# Fitting a minibinder to the surface of HIV-1 protease

The target is HIV-1 protease, the enzyme that cuts viral polyproteins into their working parts.

Target sequence: PQITLWQRPIVTIKIGGQLREALLNTGADDTVLEDIDLPGRWKPKLIVGIGGFVKVRQYEQVPIEIAGHKVVGTVLIGPTPSNIIGRNLMTQLGATLNF

Starting design, an 85-residue minibinder: PAEEFLEEVEEIVKDTNLTVSITVRTVEEDGRRVPYLIFKVTNPNGEGVGYVFSDEEEFDQRSDEFLEDVEEFKEEELEEEEEQQ

The two are predicted to dock like this:
């Protein structure tokens, strides 16, 4: 794994012109952020959260800067205990970093 | 200008199932509280389009683009309703 077992990296992200902190989580398939209003189109999606299913807004092809690296991918906006960067963006970040 | 813009958006979605919402959200930036103005248009299925305006320049530059996107969203929704019926 690219992350140490006893620390979960928290990184700064820039999305929609706004700065946030997020956890890099290789165990999550999707990227879920809260308290952000993005421009553009969205579709509803249900994901598993605390206490059952949570409705989030799915935005596709969202430009996002993660730890200084620019990537583009799907971002889910809705309530989450922690902002999470999931595998869908980390795979792009990994390719960018290896390149 | 926000009040007139809201009226324009509401006129576009008049007689449709679309819902218009406006939210003022205060975000802290460098110890300041910055008000963001958020416009959203949502269909009954939970799909939508929205723009976020953080200052007057952004509003002046992008408000017409939002109106165009709302018009397009409305037309796509009407087309989908015809196909589903």
């Amino acid at each position: 794994p690219q992350i140490t077992l006893w620390q979960r990296p928290i990184v700064t992200i820039k999305i929609g012109g706004q700065l946030r902190e997020a956890l890099l989580n290789t165990g999550a398939d999707d990227t879920v952020l809260e308290d952000i209003d993005l421009p553009g189109r969205w579709k509803p999606k249900l994901i598993v959260g605390i206490g059952g299913f949570v409705k989030v807004r799915q935005y596709e092809q969202v430009p996002i800067e993660i730890a200084g690296h620019k990537v583009v991918g799907t971002v889910l906006i809705g309530p989450t205990p922690s902002n999470i960067i999931g595998r869908n963006l980390m795979t792009q970040l990994g390719a960018t970093l290896n390149f | 200008p926000a009040e007139e813009f809201l009226e324009e958006v509401e006129e576009i979605v008049k007689d449709t199932n679309l819902t218009v919402s406006i939210t003022v959200r205060t975000v802290e930036e460098d110890g300041r509280r910055v008000p963001y103005l958020i416009f959203k248009v949502t269909n009954p299925n939970g799909e939508g389009v929205g723009y976020v305006f953080s200052d007057e320049e952004e509003f002046d530059q992008r408000s017409d683009e939002f109106l165009e996107d709302v018009e397009e969203f409305k037309e796509e929704e009407l087309e989908e309703e015809e196909e589903q019926q």

All structures and outcomes here are computed from models of the interface, not measured.

The binder lays its third strand alongside the target, with G48 and G50 hydrogen-bonding backbone to backbone with target W42 and G40. Binder G46 also hydrogen-bonds to target W42, while E47 rests against target K43 and P44. Binder V49, F73 and E76 gather around target R41.

Nearby, binder R25 forms salt bridges with target D35 and D37, and binder I38, K40 and V52 also meet D37. Binder Y36 lies against target Q18.

## Y36R, G46D and D69E

Together, Y36R, G46D and D69E are predicted to boost binding. On the second strand, R36 trades the tyrosine's contact with target Q18 for hydrogen bonds to the backbone of target G16 and G17. D46 keeps its backbone bond and adds salt bridges to target K55 and R57. On the second helix, the longer E69 pairs with target R41, which aspartate only grazed. Better charge matching probably contributes, though no swap is isolated. All three carry forward.

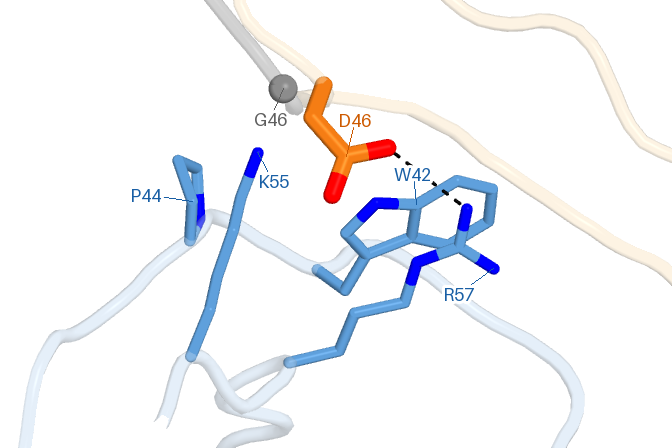
G46D, with the old residue in gray, the new side chain in orange and target W42, P44, K55 and R57 in blue. These views use one predicted model apiece and draw its polar contacts as dashes; the description keeps to bonds found in a majority of the models.

## K40E, G50N and E69Y

The candidate with K40E, G50N and E69Y is about as likely to bind as the best design so far, by the model. E40 turns a like-charge encounter with target R57 into a salt bridge, and N50 adds hydrogen bonds to target W42 and Y59. However, Y69 lets go of target R41, and binder D46 loses its bonds to target W42 and R57. Gains and losses may cancel, and the swaps are not kept.

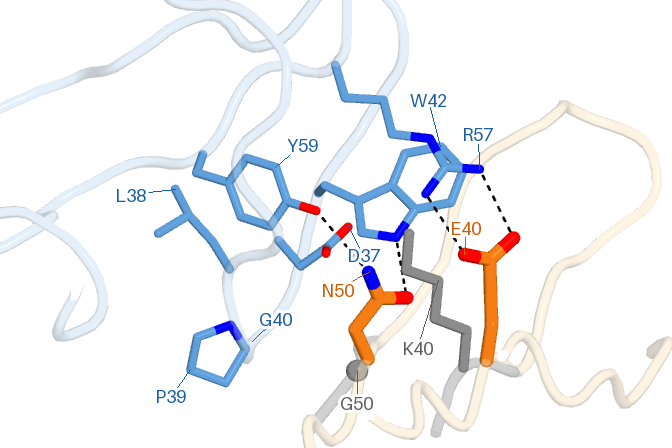
G50N and K40E, shown with target D37, G40, W42, R57 and Y59.

## R25Q, V49R and G50N

The predicted effect of R25Q, V49R and G50N is strongly negative. The model cannot place this candidate reliably, so only the old contacts offer clues. Glutamine removes the charge that paired with target D35 and D37, and R49 would put a positive charge beside target R41. G50N was tolerated in the previous combination, which casts more suspicion on the other two.

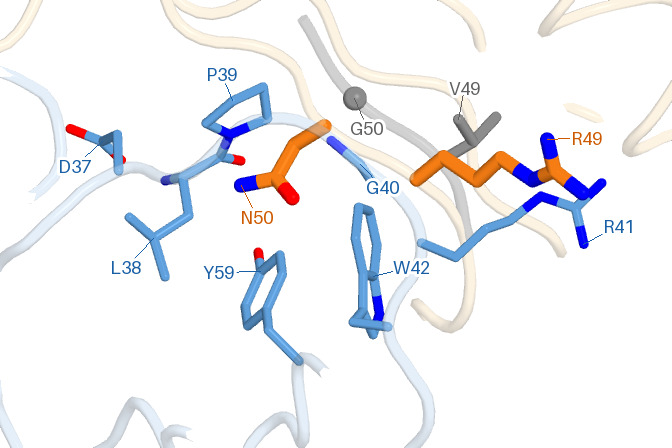
G50N and V49R laid onto the earlier design's pose, near target G40, R41 and W42.

## V52E

On its own, V52E is expected to hurt binding badly. Valine at this third-strand position nestles against target D37 and P39, whereas the glutamate candidate has no dependable bound structure. A likely reason is that a small nonpolar contact gives way to a carboxylate that repels target D37.

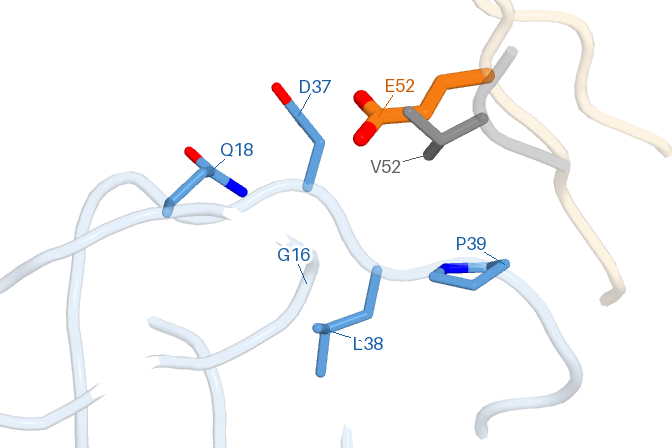
V52E, with target Q18, D37, L38 and P39.

## R25Q, V49I and V52T

Combining R25Q, V49I and V52T is predicted to diminish binding. On the first strand, Q25 loses the salt bridges to target D35 and D37. T52 slips away from target P39, and both new residues only brush target D37. Since I49 preserves the contacts with target G40 and R41, the weakened hold on the acidic patch seems the likelier cause.

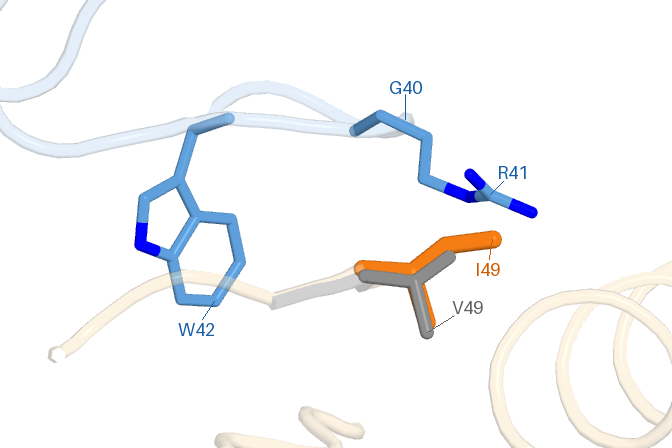
V49I beside target G40, R41 and W42.

## R25Q, I38V and N45E

With R25Q, I38V and N45E, the design is less likely to bind, by the model. Q25 hydrogen-bonds to target D37, but a neutral amide cannot reproduce arginine's salt bridges. The smaller V38 still meets target D37, and E45, in a loop, only skims target P44 and K55. The clearest loss is again the charge at binder position 25.

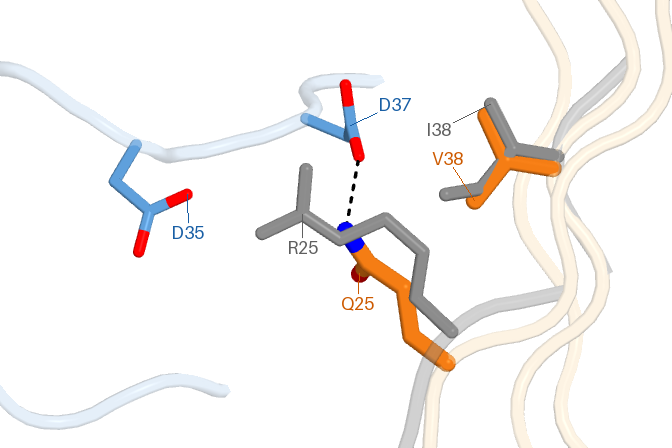
R25Q and I38V, with target D35 and D37.

## R25N, K40M and G50A

Swapping in R25N, K40M and G50A has a negative predicted effect. N25 offers target D37 a hydrogen bond in place of the former salt bridges. M40 lies against target W42 and R57 without lysine's like charge, but binder D46 loses its pairing with that arginine. A50 retains the backbone bond to target G40. The lost charge pairs plausibly outweigh any relief from repulsion.

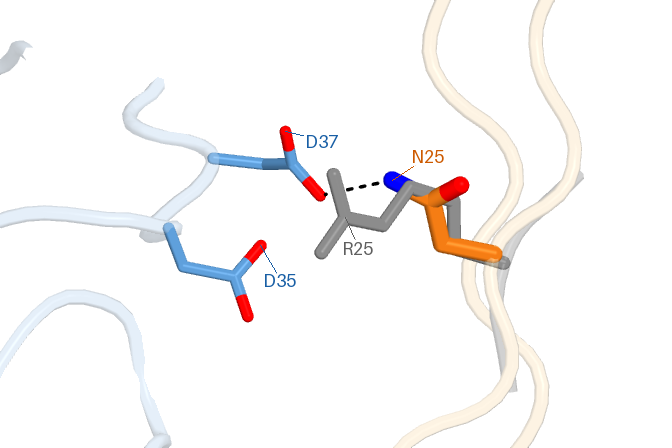
R25N next to target D35 and D37.

## G50A

Alone, G50A leaves predicted binding essentially unchanged. The hydrogen bond to target G40 uses the backbone, so alanine makes it just as glycine does. In this design the added methyl group seems to fit without contributing anything, and glycine stays.

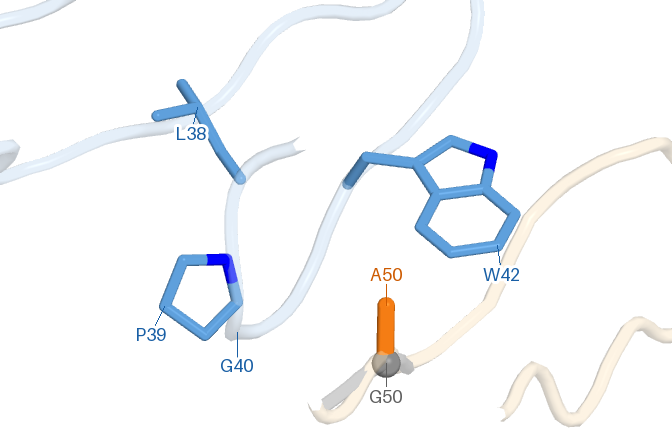
G50A among target L38, P39, G40 and W42.

## G48S and F73M

The pair G48S and F73M is predicted to diminish binding sharply, and no trustworthy complex emerges. G48 had paired with the backbone of target W42, where even a serine side chain might crowd the strands. F73 had offered target R41 an aromatic ring, which flexible methionine may replace poorly. Either swap or both could be responsible.

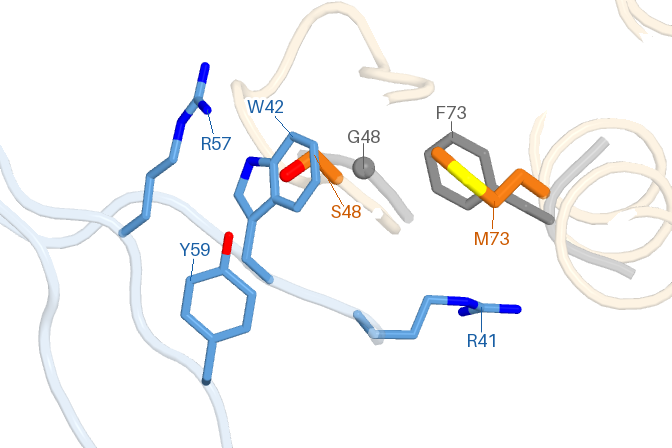
G48S and F73M superimposed on the earlier design's pose, with target R41, W42, R57 and Y59.

## V24P, L37Q and N45K

As a group, V24P, L37Q and N45K are expected to help. Binder positions 24 and 37, on the first and second strands, make no lasting contact with the target before or after. K45 only grazes target P44, as asparagine did. The contacts do not explain the gain, but this candidate becomes the best design so far.

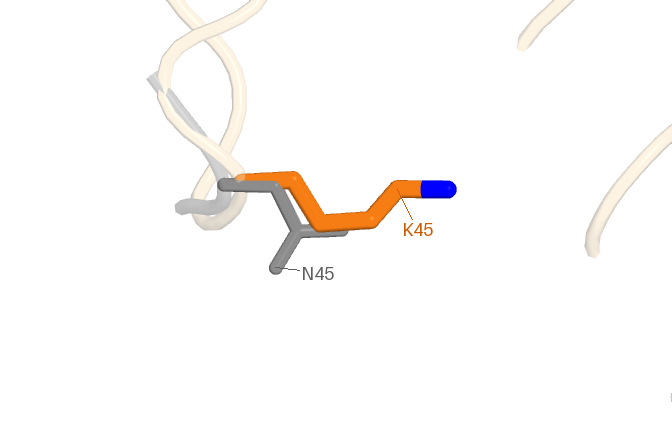
N45K, with no target residue close enough to be drawn.

## R25K, K40R and G50E

R25K, K40R and G50E make the design far less likely to bind, by the model, and leave its placement uncertain. The first two swaps conserve charge but alter the reach and shape of side chains that formed salt bridges with target D37. E50 brings bulk and charge to the backbone pairing with target G40. Any of these could upset the fit.

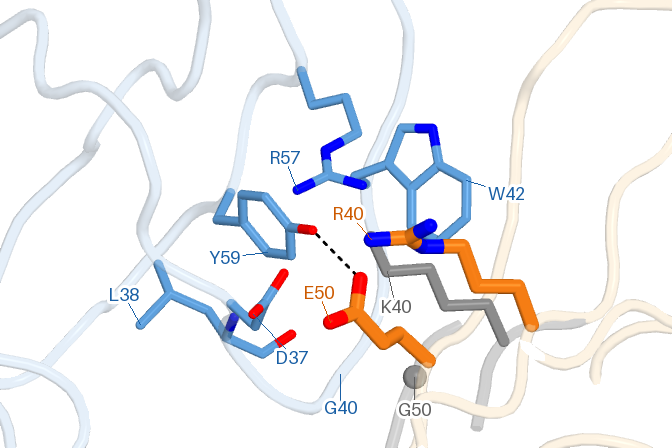
G50E and K40R, with target D37, G40, W42 and R57.

## E47F

The predicted effect of E47F is positive. This third-strand position still rests on target K43 and P44, and an aromatic ring probably suits the proline ring and lysine's hydrocarbon stem better than glutamate does. Elsewhere, binder E28 gains a backbone pairing with target G17, while binder R36 loses its bond to target G16 and D46 its salt bridge to target K55. F47 is kept.

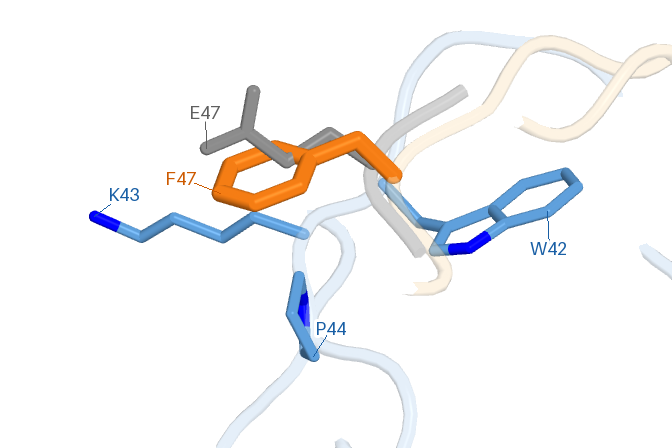
E47F alongside target W42, K43 and P44.

## G50A in the F47 design

Applied to the best design so far, G50A is now expected to hurt. The bond to target G40 survives, but binder E28 loses its pairing with target G17, and K40 sits less snugly on target D37. Some earlier contacts with target G16 and Q18 return. The methyl group may nudge the binder out of its newer seating, showing how a once-neutral swap can depend on context.

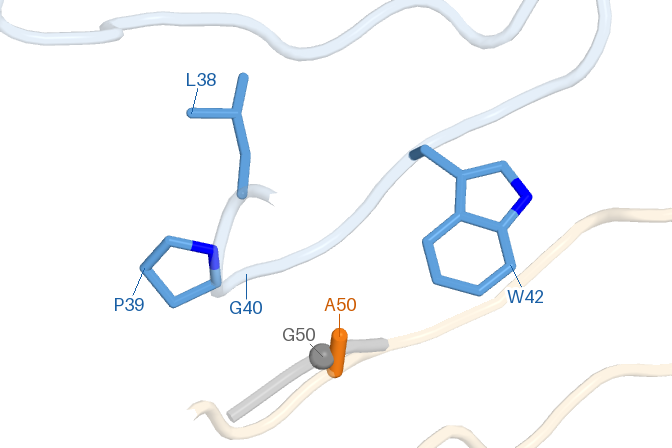
G50A, viewed with target L38, P39, G40 and W42.

## V27L and K45R

A candidate carrying V27L and K45R is more likely to bind, by the model. On the first strand, valine touched target G17, while the longer leucine reaches target Q18. R45 stays at the fringe of target P44 and K55, much like lysine. The leucine contact is the more visible explanation, though it is not tested alone. Both swaps carry forward.

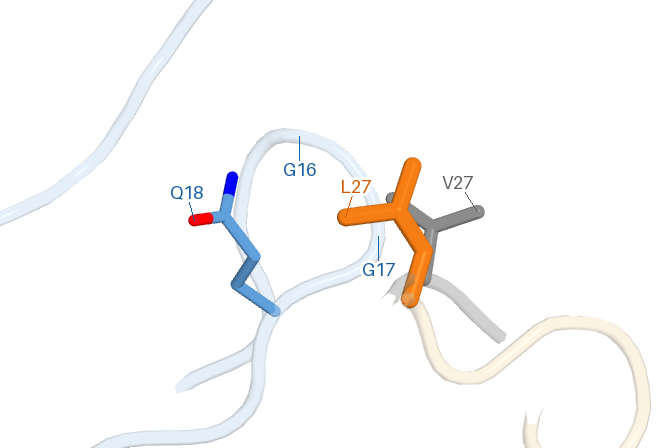
V27L near target G16, G17 and Q18.

## R45Q, F47Y and G50V

For R45Q, F47Y and G50V, the predicted effect is severely negative, with no reliable bound arrangement. R45 had little contact to lose, and tyrosine retains the ring that covered target K43 and P44. Branched valine at the pairing with target G40 is the leading suspect, since even alanine there was costly once F47 was present.

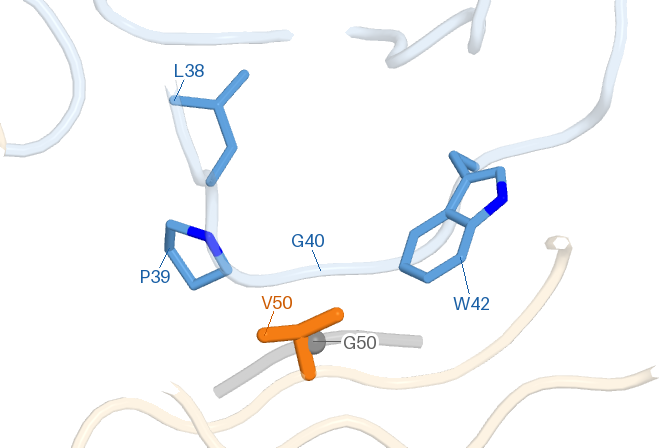
G50V laid onto the earlier design's pose, with target L38, P39, G40 and W42.

## P24I, D46G and V49A

The set P24I, D46G and V49A is predicted to diminish binding. G46 keeps the backbone bond to target W42 but has no side chain for target K55 or R57. A49 still meets target R41 but no longer G40, and I24 stays off the interface. Binder E28 also loses its bond to target G17. A new salt bridge from binder E72 to target R41 apparently cannot compensate.

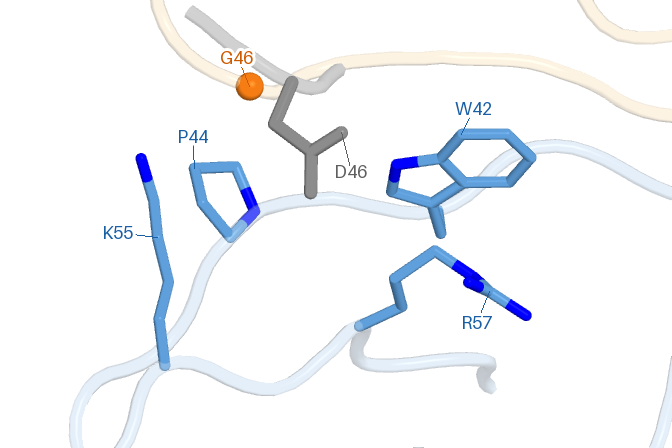
D46G, with target W42, P44, K55 and R57.

## K40M, D46E and E69L

Introducing K40M, D46E and E69L is expected to hurt greatly, and the model settles on no convincing complex. Each original residue held a salt bridge, to target D37, R57 and R41 respectively. Methionine and leucine remove their charges, while glutamate extends the remaining one farther out. Disturbing these pairs at once may be more than the interface can absorb.

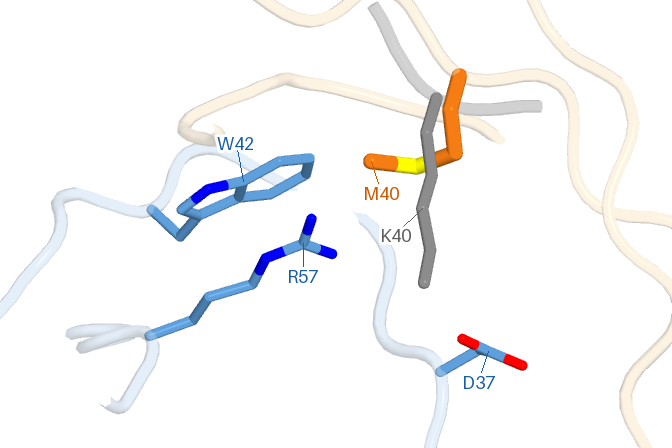
K40M placed on the earlier design's pose, near target D37, W42 and R57.

## V41F and V49I

With V41F and V49I, binding is much less likely, by the model. Despite its size, F41 on the second strand only brushes target W42, as valine did. I49 keeps contact with target R41 but loses G40, and binder E69 loses its salt bridge to that arginine. These modest changes do not fully explain so large a drop, though the added bulk may strain the binder's sheet.

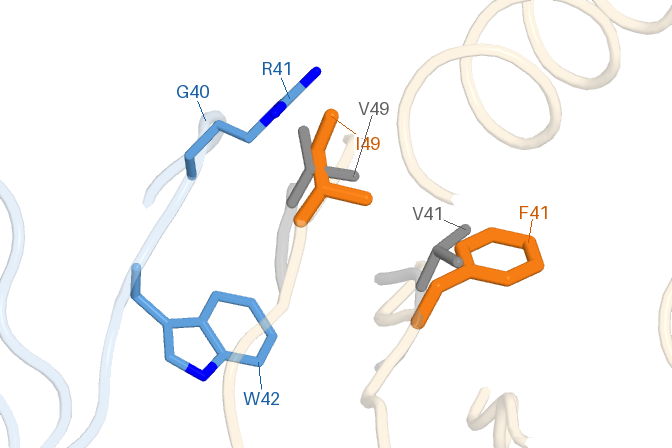
V49I and V41F, with target G40, R41 and W42.

## What this target wants from a binder

The best design overall carries V24P, V27L, Y36R, L37Q, N45R, G46D, E47F and D69E, and is predicted to be far more likely to bind than the start.

Final sequence: PAEEFLEEVEEIVKDTNLTVSITPRTLEEDGRRVPRQIFKVTNPRDFGVGYVFSDEEEFDQRSDEFLEEVEEFKEEELEEEEEQQ

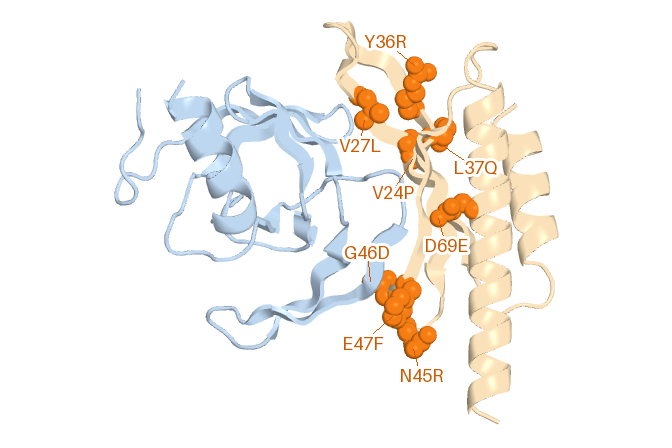
The final complex, with the target in pale blue, the binder in pale orange and side chains that differ from the start as orange spheres.

The predictions favor a binder strand paired closely with target G40 and W42, with glycine at binder positions 48 and 50. Nonpolar side chains flank this pairing: phenylalanine at 47 over target K43 and P44, valine at 49 against target G40 and R41, and valine at 52 against target P39. Single swaps support the choices at 47, 50 and 52, while the other preferences are inferred from combinations.

Around the strand, the favored charges mirror the target's. Binder R25 and K40 face the acidic patch of target D35 and D37, and binder D46 pairs with target R57. Binder E69 and E76 join the F73 ring around target R41. Farther along, binder L27 and the backbone of E28 engage target Q18 and G17.

The predictions argue against glutamate at binder position 52 and, less directly, against neutral amides at 25 or removing several salt bridges together. Side chains at 50 are also best avoided, since candidates carrying them at most match glycine and usually fare worse.